Tuning a minibinder against a calcineurin-like phosphoesterase domain protein

The starting design is an 82-residue minibinder that lays its third and fourth helices against a mostly helical patch of its target, a calcineurin-like phosphoesterase domain-containing protein from Planctomycetota. All structures here are computed models, and the binding outcomes are predictions drawn from them, not measurements.

Target sequence: MTRVLNDCRLLPHRFALHVPSATAVLADVHLGYSAARQRLGDAVPNRTVAEELLSLHDAAQTNEIRALVVAGDIFEKGFDPLLYQQFIAVLAALDIKLLGLVPGNHDRGIDAVAQDVPLFAEGYDLAGWRIVHGDQPSAWQRSIAGHWHPAVRFQRRKVPCFLVKDEQLILPAFSLDAAGVDVGADPRWREWQRYAIWGDDVIHVN

Starting design: DDPDDLFERFLALGKDPNASLKEFADSFDELARRGVRSEKEIKKLIVTVFDMMPRTRNDPEIYQMFMKLLDRLLNMFPEFNR

The predicted pose of the binder on its target:
Amino acid sequence: MTRVLNDCRLLPHRFALHVPSATAVLADVHLGYSAARQRLGDAVPNRTVAEELLSLHDAAQTNEIRALVVAGDIFEKGFDPLLYQQFIAVLAALDIKLLGLVPGNHDRGIDAVAQDVPLFAEGYDLAGWRIVHGDQPSAWQRSIAGHWHPAVRFQRRKVPCFLVKDEQLILPAFSLDAAGVDVGADPRWREWQRYAIWGDDVIHVN
Amino acid sequence: DDPDDLFERFLALGKDPNASLKEFADSFDELARRGVRSEKEIKKLIVTVFDMMPRTRNDPEIYQMFMKLLDRLLNMFPEFNR
Repeated sequence: MTRVLNDCRLLPHRFALHVPSATAVLADVHLGYSAARQRLGDAVPNRTVAEELLSLHDAAQTNEIRALVVAGDIFEKGFDPLLYQQFIAVLAALDIKLLGLVPGNHDRGIDAVAQDVPLFAEGYDLAGWRIVHGDQPSAWQRSIAGHWHPAVRFQRRKVPCFLVKDEQLILPAFSLDAAGVDVGADPRWREWQRYAIWGDDVIHVN
Repeated sequence: DDPDDLFERFLALGKDPNASLKEFADSFDELARRGVRSEKEIKKLIVTVFDMMPRTRNDPEIYQMFMKLLDRLLNMFPEFNR
């Protein structure tokens, strides 16, 4: 059993729970995605912050979740104070403490919240796990990252997945609107274990 | 009439699987006009609506109505943030 699977629970809600600290780690929320696509003329449903975070509420019904770290890309088009306010309100209602934000490459202007929540440009240390966004090269041995939006073909559909190798975890995108990138097409991930999200299950598929 | 009665009625409707979703929405509008009194109340309201979301799974119109209720609740929250 890998160190990842000893310490973390991979949830079908598109995030990992570090069980010893009761801390959720999620990435690639991309708040504002639907509004940004609609401004470009695309006919997509309008998705609210509450809708994006419903799965976090659902996970909290069956898991002990007291804290959250975001591993980057909380916004689709940079900082938006209304979207941030709504995000914080959901966390407060769920009694989930936001421990910090690791800025992602979409989070322009995130410094505006620095007085409210700590920003960890170099990564967040969670009980020996280095939480990074994943868009920069890293030599971290024990790490949790986002950015890559991994997906896998399973049951003739492309579904989000976790990638696990030794002491490294790559998260699926948390966003409900992310299509994901097929990991089977990229030799980079050949030796990584794939944990597909299928309905309410997380299934090891290789 | 009584602020505690309106709040408790809203919570009770959220727990009643047979309650009318229209009655639930009307109960929220009445409570919102009175004013929500505390951070504790707004948190309970938000969680109550979240808890009801599975009941809306097969009705897109009702689902969107509940998402609008959540959006209203989330926009009220900064007035109580300490």

On the binder's helix 3, F50 rests against target A50, L54, H57 and V90, while K43 forms a salt bridge with target D95. On helix 4, Y63 and M67 meet target E51, L74 lies against target A50, Q86, A89 and V90, and D71 and N75 hydrogen-bond to target Q86. Each round makes one mutation in the baseline, the best binder design so far.

1. What does Y63A do to affinity for the target? Prediction: It reduces it sharply. Y63, on binder helix 4, lies against target E51 and hydrogen-bonds to it. Alanine has neither the ring nor the hydroxyl, and the variant cannot be placed reliably on the target. Either feature of the tyrosine, or both, could be what matters.

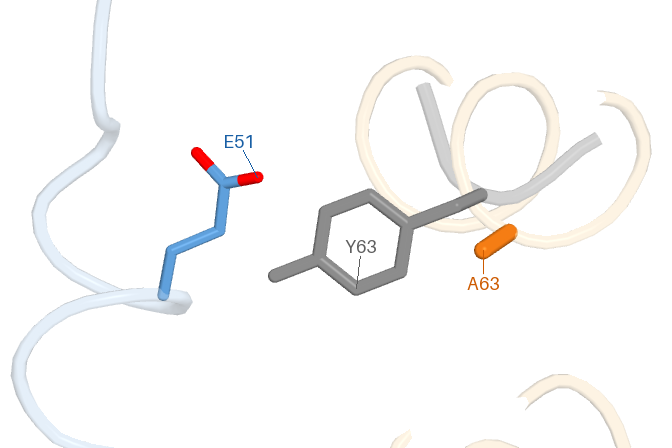
Y63A beside target E51, with the old side chain in gray, the new one in orange and the target residue in blue. The close-ups each come from a single predicted structure, whose polar contacts are dashed; only those that persist from model to model count as bonds in the text.

2. Is it true that L70E leaves binding unaffected? Prediction: No, binding drops steeply. L70 on helix 4 makes a nonpolar contact with target A50, and with glutamate the model finds no convincing bound arrangement. A likely reason is the cost of taking a charged group out of water and setting it beside a methyl group.

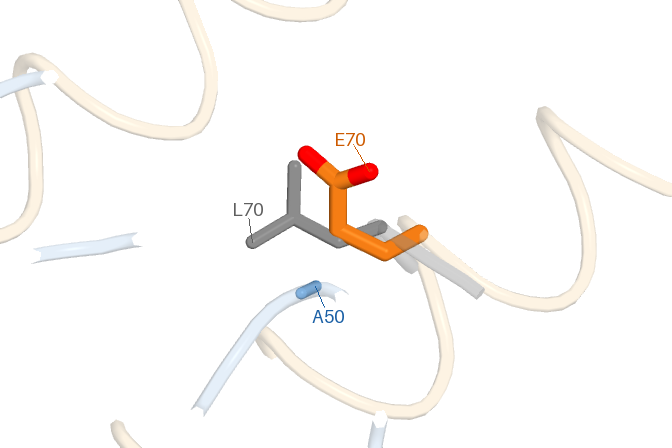
L70E near target A50, with the variant laid onto the earlier design's pose.

3. Does the F50W variant lose or gain affinity relative to the baseline? Prediction: It loses a great deal. Binder F50 reaches from helix 3 to sit among target A50, L54, H57 and V90, whereas the tryptophan variant has no dependable fit. Both residues are aromatic, so the larger ring system is probably a poor match for the space.

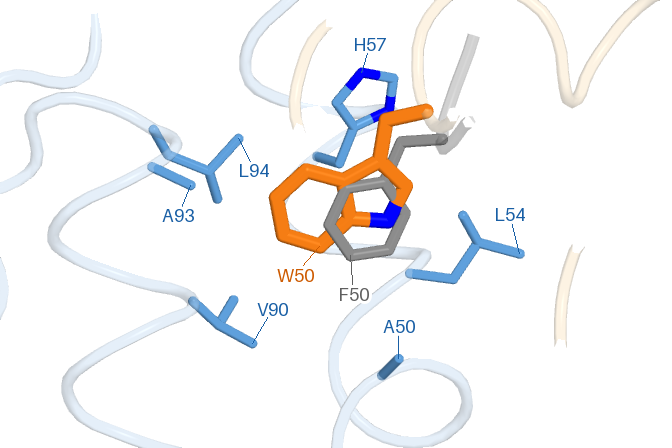
F50W among target A50, L54, H57, V90, A93 and L94.

4. Does M67S reduce binding to the target? Prediction: Yes, severely. The flexible M67 side chain on helix 4 lies across target A50 and E51. With serine, the binder's placement becomes uncertain, presumably because a short, polar side chain cannot cover the same surface.

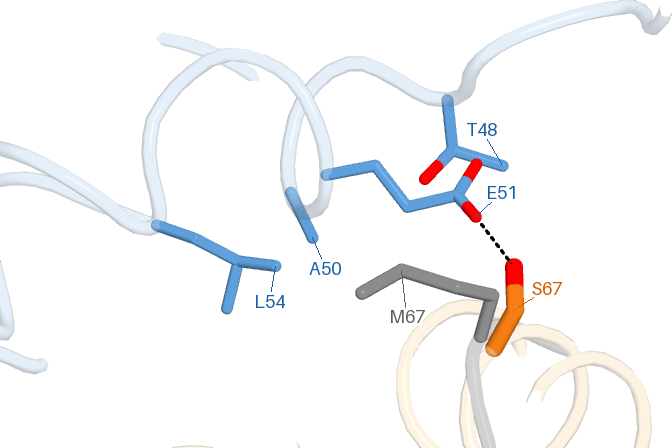
M67S with target T48, A50, E51 and L54.

5. After the K43W mutation, does binding go down? Prediction: Yes, it goes far down. K43 on helix 3 touches target A92 and A93 and pairs with D95 in a target loop. No trustworthy complex emerges with tryptophan. The mutation removes the charge, but it also introduces a rigid, bulky ring that may not fit where a slender chain does.

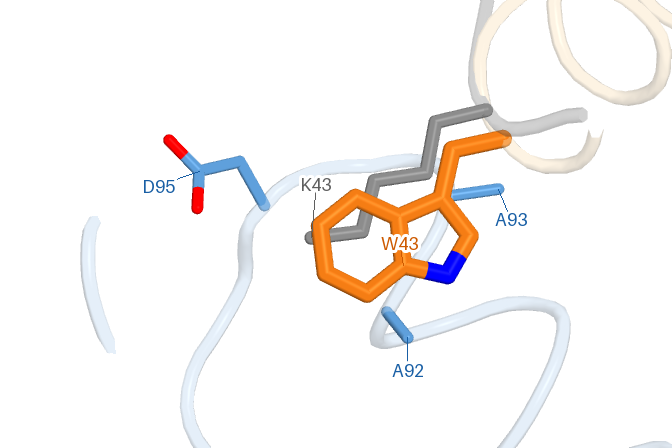
K43W beside target A92, A93 and D95.

6. What does P78D do to affinity? Prediction: It reduces it greatly, so the starting design remains the baseline. P78 on helix 4 only grazes target Q85, yet the aspartate variant has no well-defined position on the target. So faint a contact does not explain the loss, though a negative charge may be unwelcome here.

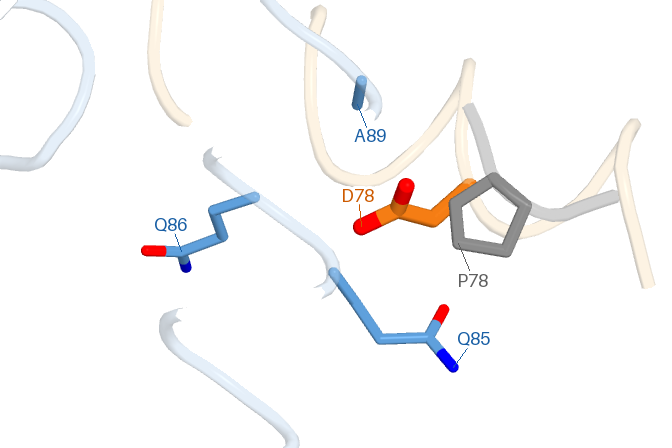
P78D near target Q85, Q86 and A89.

7. Is it true that P78I leaves binding unaffected? Prediction: No, binding rises. Where proline merely brushes target Q85, isoleucine settles against both Q85 and Q86. Its branched hydrocarbon plausibly covers the methylene groups of these glutamines, and replacing proline may also ease the local shape of helix 4. P78I joins the baseline.

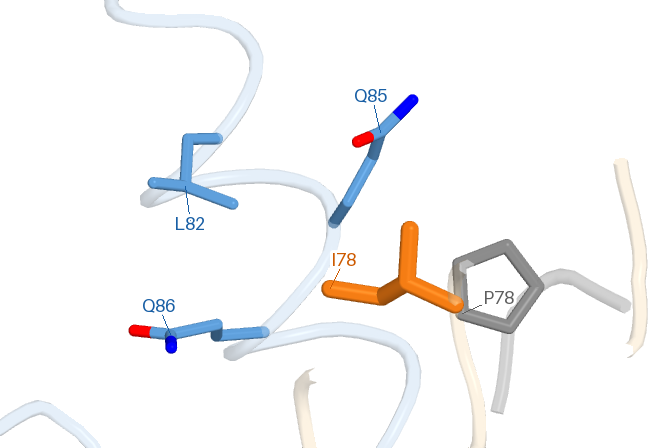
P78I with target L82, Q85 and Q86.

8. Does the F77Y variant lose or gain affinity relative to the baseline? Prediction: It gains affinity. At this helix 4 position, both rings lie against target A89 and A92, so the contacts do not explain the gain. The added hydroxyl may suit a partly exposed site. F77Y is carried forward with P78I.

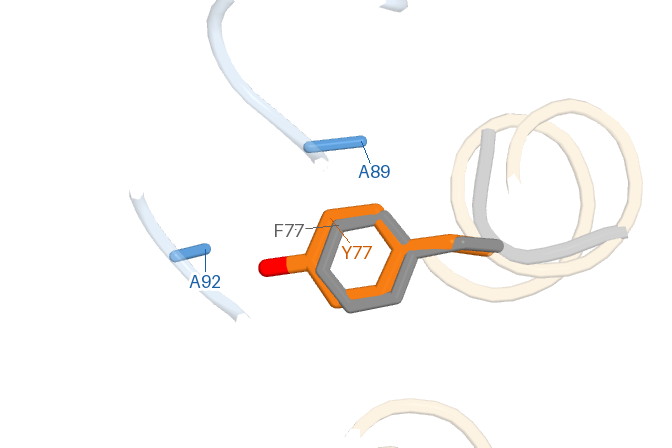
F77Y beside target A89 and A92.

9. Does K43R reduce binding to the target? Prediction: No, binding holds about steady. In the baseline, K43 touches target A93 and forms the salt bridge with D95. Arginine lies along target A92 and A93 without that bridge. This suggests that the ion pair is replaceable, and that tryptophan's trouble in round 5 has more to do with shape. The baseline keeps lysine.

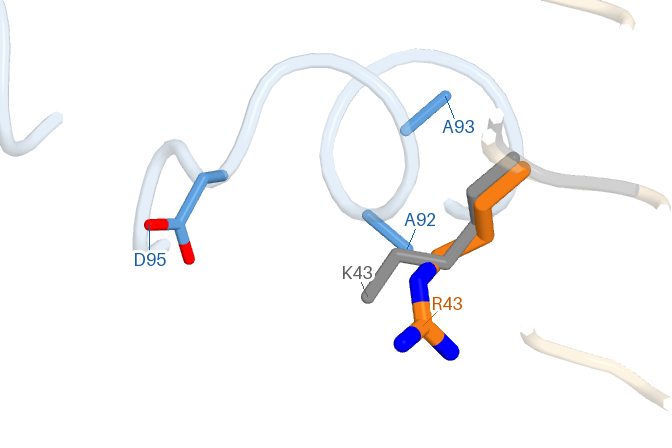
K43R with target A92, A93 and D95.

10. After the N81T mutation, does binding go down? Prediction: No, it stays roughly level. This helix 4 position is near the binder's C-terminus, and neither asparagine nor threonine keeps up any contact with the target. Exchanging these small polar residues appears to matter little, and N81 stays.

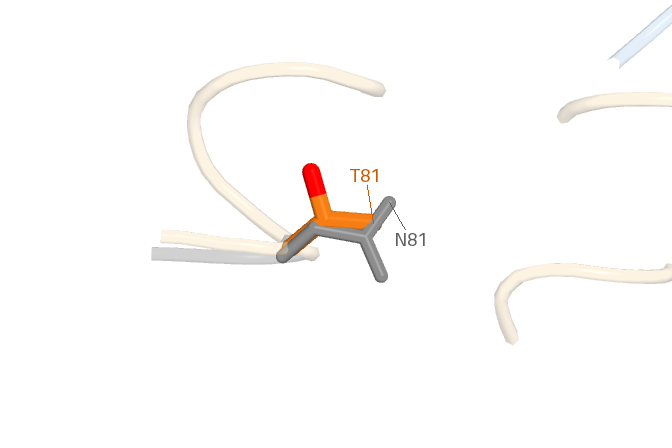
N81T, with no target residue close enough to be drawn.

11. What does M53W do to affinity? Prediction: It reduces it. Methionine and tryptophan both reach target L54 from helix 3, but contacts shift elsewhere. Binder K43 gains a hydrogen bond to the backbone of target A92, while binder M67 loses touch with target A50. The larger ring may nudge the binder into a less snug position, and the mutation is dropped.

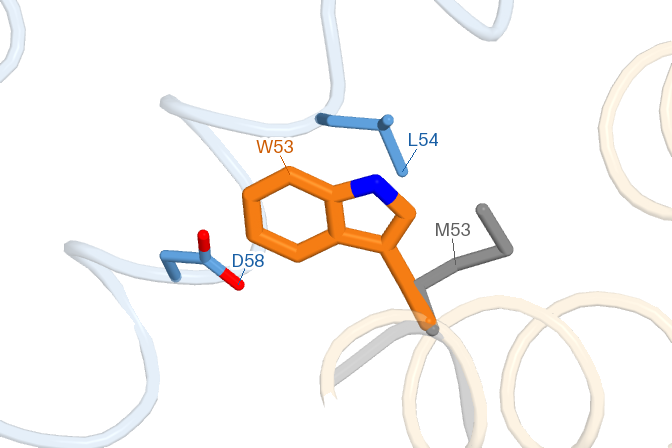
M53W near target L54 and D58.

12. Is it true that D51S leaves binding unaffected? Prediction: Yes, essentially. Binder D51 on helix 3 hydrogen-bonds to target H57, which the shorter serine hardly reaches. The bond seems to contribute little, perhaps because water can satisfy the same groups. The baseline retains D51.

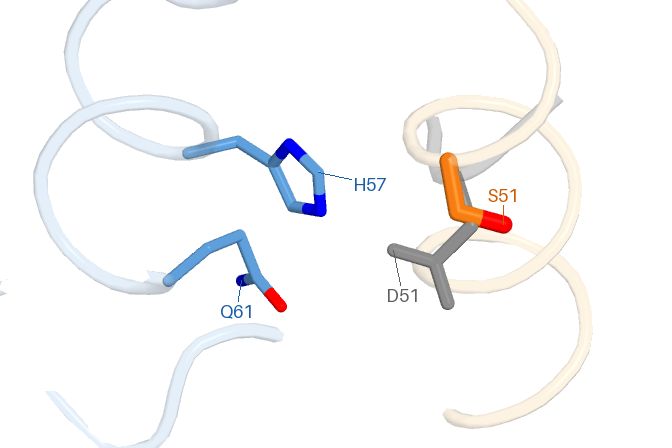
D51S beside target H57 and Q61.

13. Does the P54Y variant lose or gain affinity relative to the baseline? Prediction: It loses heavily. Binder P54 on helix 3 has no lasting contact with the target, whereas tyrosine meets target L54 and D58 and hydrogen-bonds to the latter. Binder M53 also picks up target E51, and binder M67 picks up target T48. However, binder M67 and L74 both part from target A50, and binder D71 from target T48. The new contacts seem to come at the expense of more valuable central packing, and proline stays.

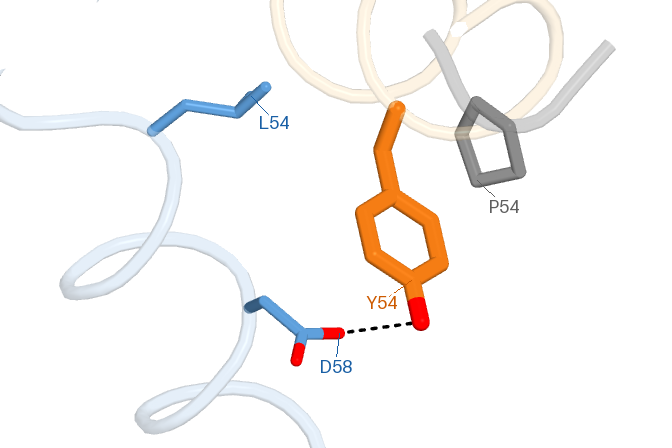
P54Y with target L54 and D58.

14. Does Q64I reduce binding to the target? Prediction: No, binding is about the same. Q64 on helix 4 only skims target E51, and isoleucine makes no consistent contact. The added hydrophobic surface apparently finds nothing to cover, and the mutation is not kept.

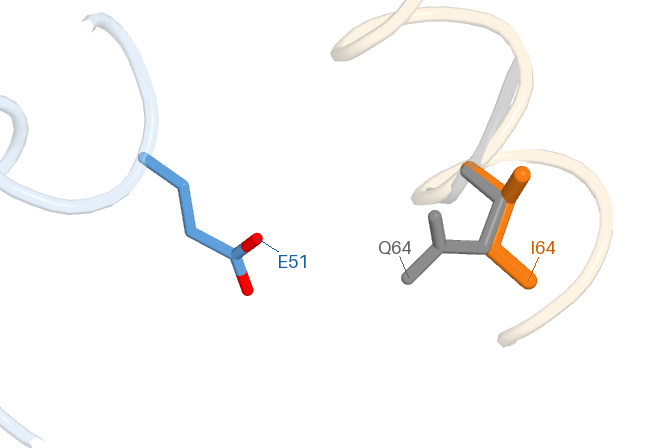
Q64I near target E51.

15. After the L70V mutation, does binding go down? Prediction: No, it stays about level. Valine preserves leucine's contact with target A50. Elsewhere, binder F50 gains a contact with target L94 and binder D71 loses its contact with target T48. Together with round 2, this suggests that nonpolar character matters more here than exact length. L70 remains in the baseline.

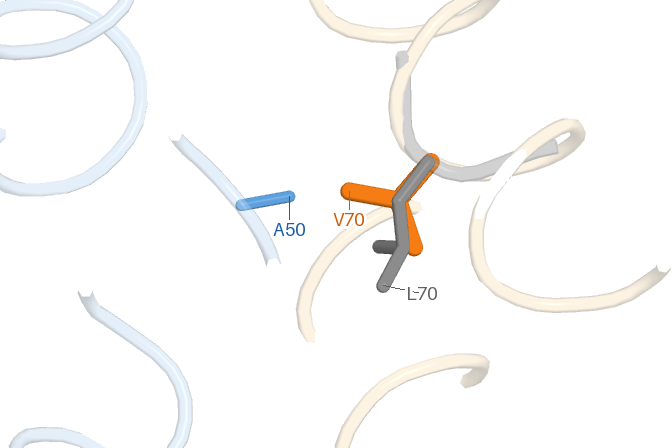
L70V beside target A50.

16. What does D51P do to affinity? Prediction: It reduces it sharply. Proline touches target H57 but gives up the hydrogen bond. Binder K43 gains a hydrogen bond to the backbone of target A92, and binder F50 reaches target L94, while binder M67, D71 and L74 lose their packing with target A50, T48 and Q86, respectively. Since serine is tolerated here, the missing bond is an unlikely cause. More probably proline, which lacks a backbone NH, distorts helix 3 and shifts how helix 4 sits. The baseline is unchanged.

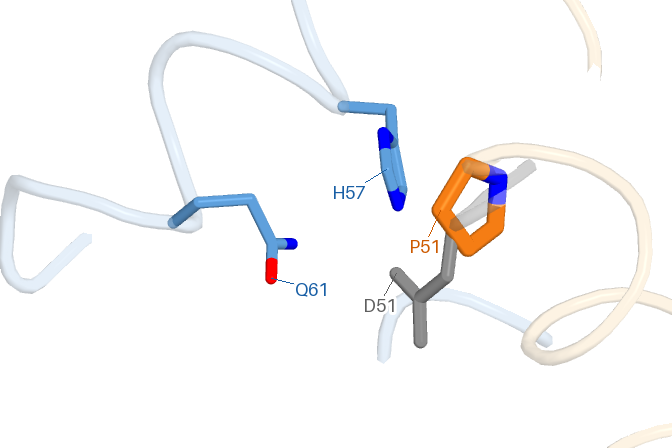
D51P with target H57 and Q61.

The best design overall carries P78I and F77Y. Its interface is modelled with confidence, and it is predicted to bind far better than the starting design.

Final design: DDPDDLFERFLALGKDPNASLKEFADSFDELARRGVRSEKEIKKLIVTVFDMMPRTRNDPEIYQMFMKLLDRLLNMYIEFNR

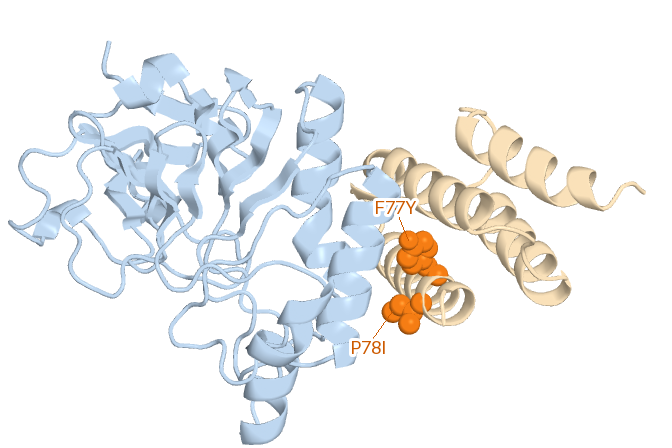
The whole final complex, with the target in pale blue, the binder in pale orange and the F77Y and P78I side chains as orange spheres.

What does this target want from a binder? The predictions favor close, largely nonpolar packing over target A50, L54 and V90. On the binder, that means phenylalanine at 50, methionine at 53 and 67, and leucine or valine at 70, with tyrosine at 63 to meet target E51. Binder I46, V47 and L74 extend this surface, D71 and N75 hydrogen-bond to target Q86, and R57 pairs with target D58 in the final model, though none of these is tested by mutation.

Toward the end of helix 4, the predictions favor tyrosine at 77 over target A89 and A92, and isoleucine at 78 against target Q85 and Q86. Binder position 43 accepts either lysine or arginine, both long, flexible and positive. Serine at 51, isoleucine at 64 and threonine at 81 make little predicted difference.

The predictions disfavor cutting binder Y63 or M67 down to a small residue, placing an acidic side chain at 70 or 78, and putting proline at 51. They also disfavor tryptophan at 43, 50 or 53 and tyrosine at 54. New contacts appear most useful when they leave the packing around target A50 intact.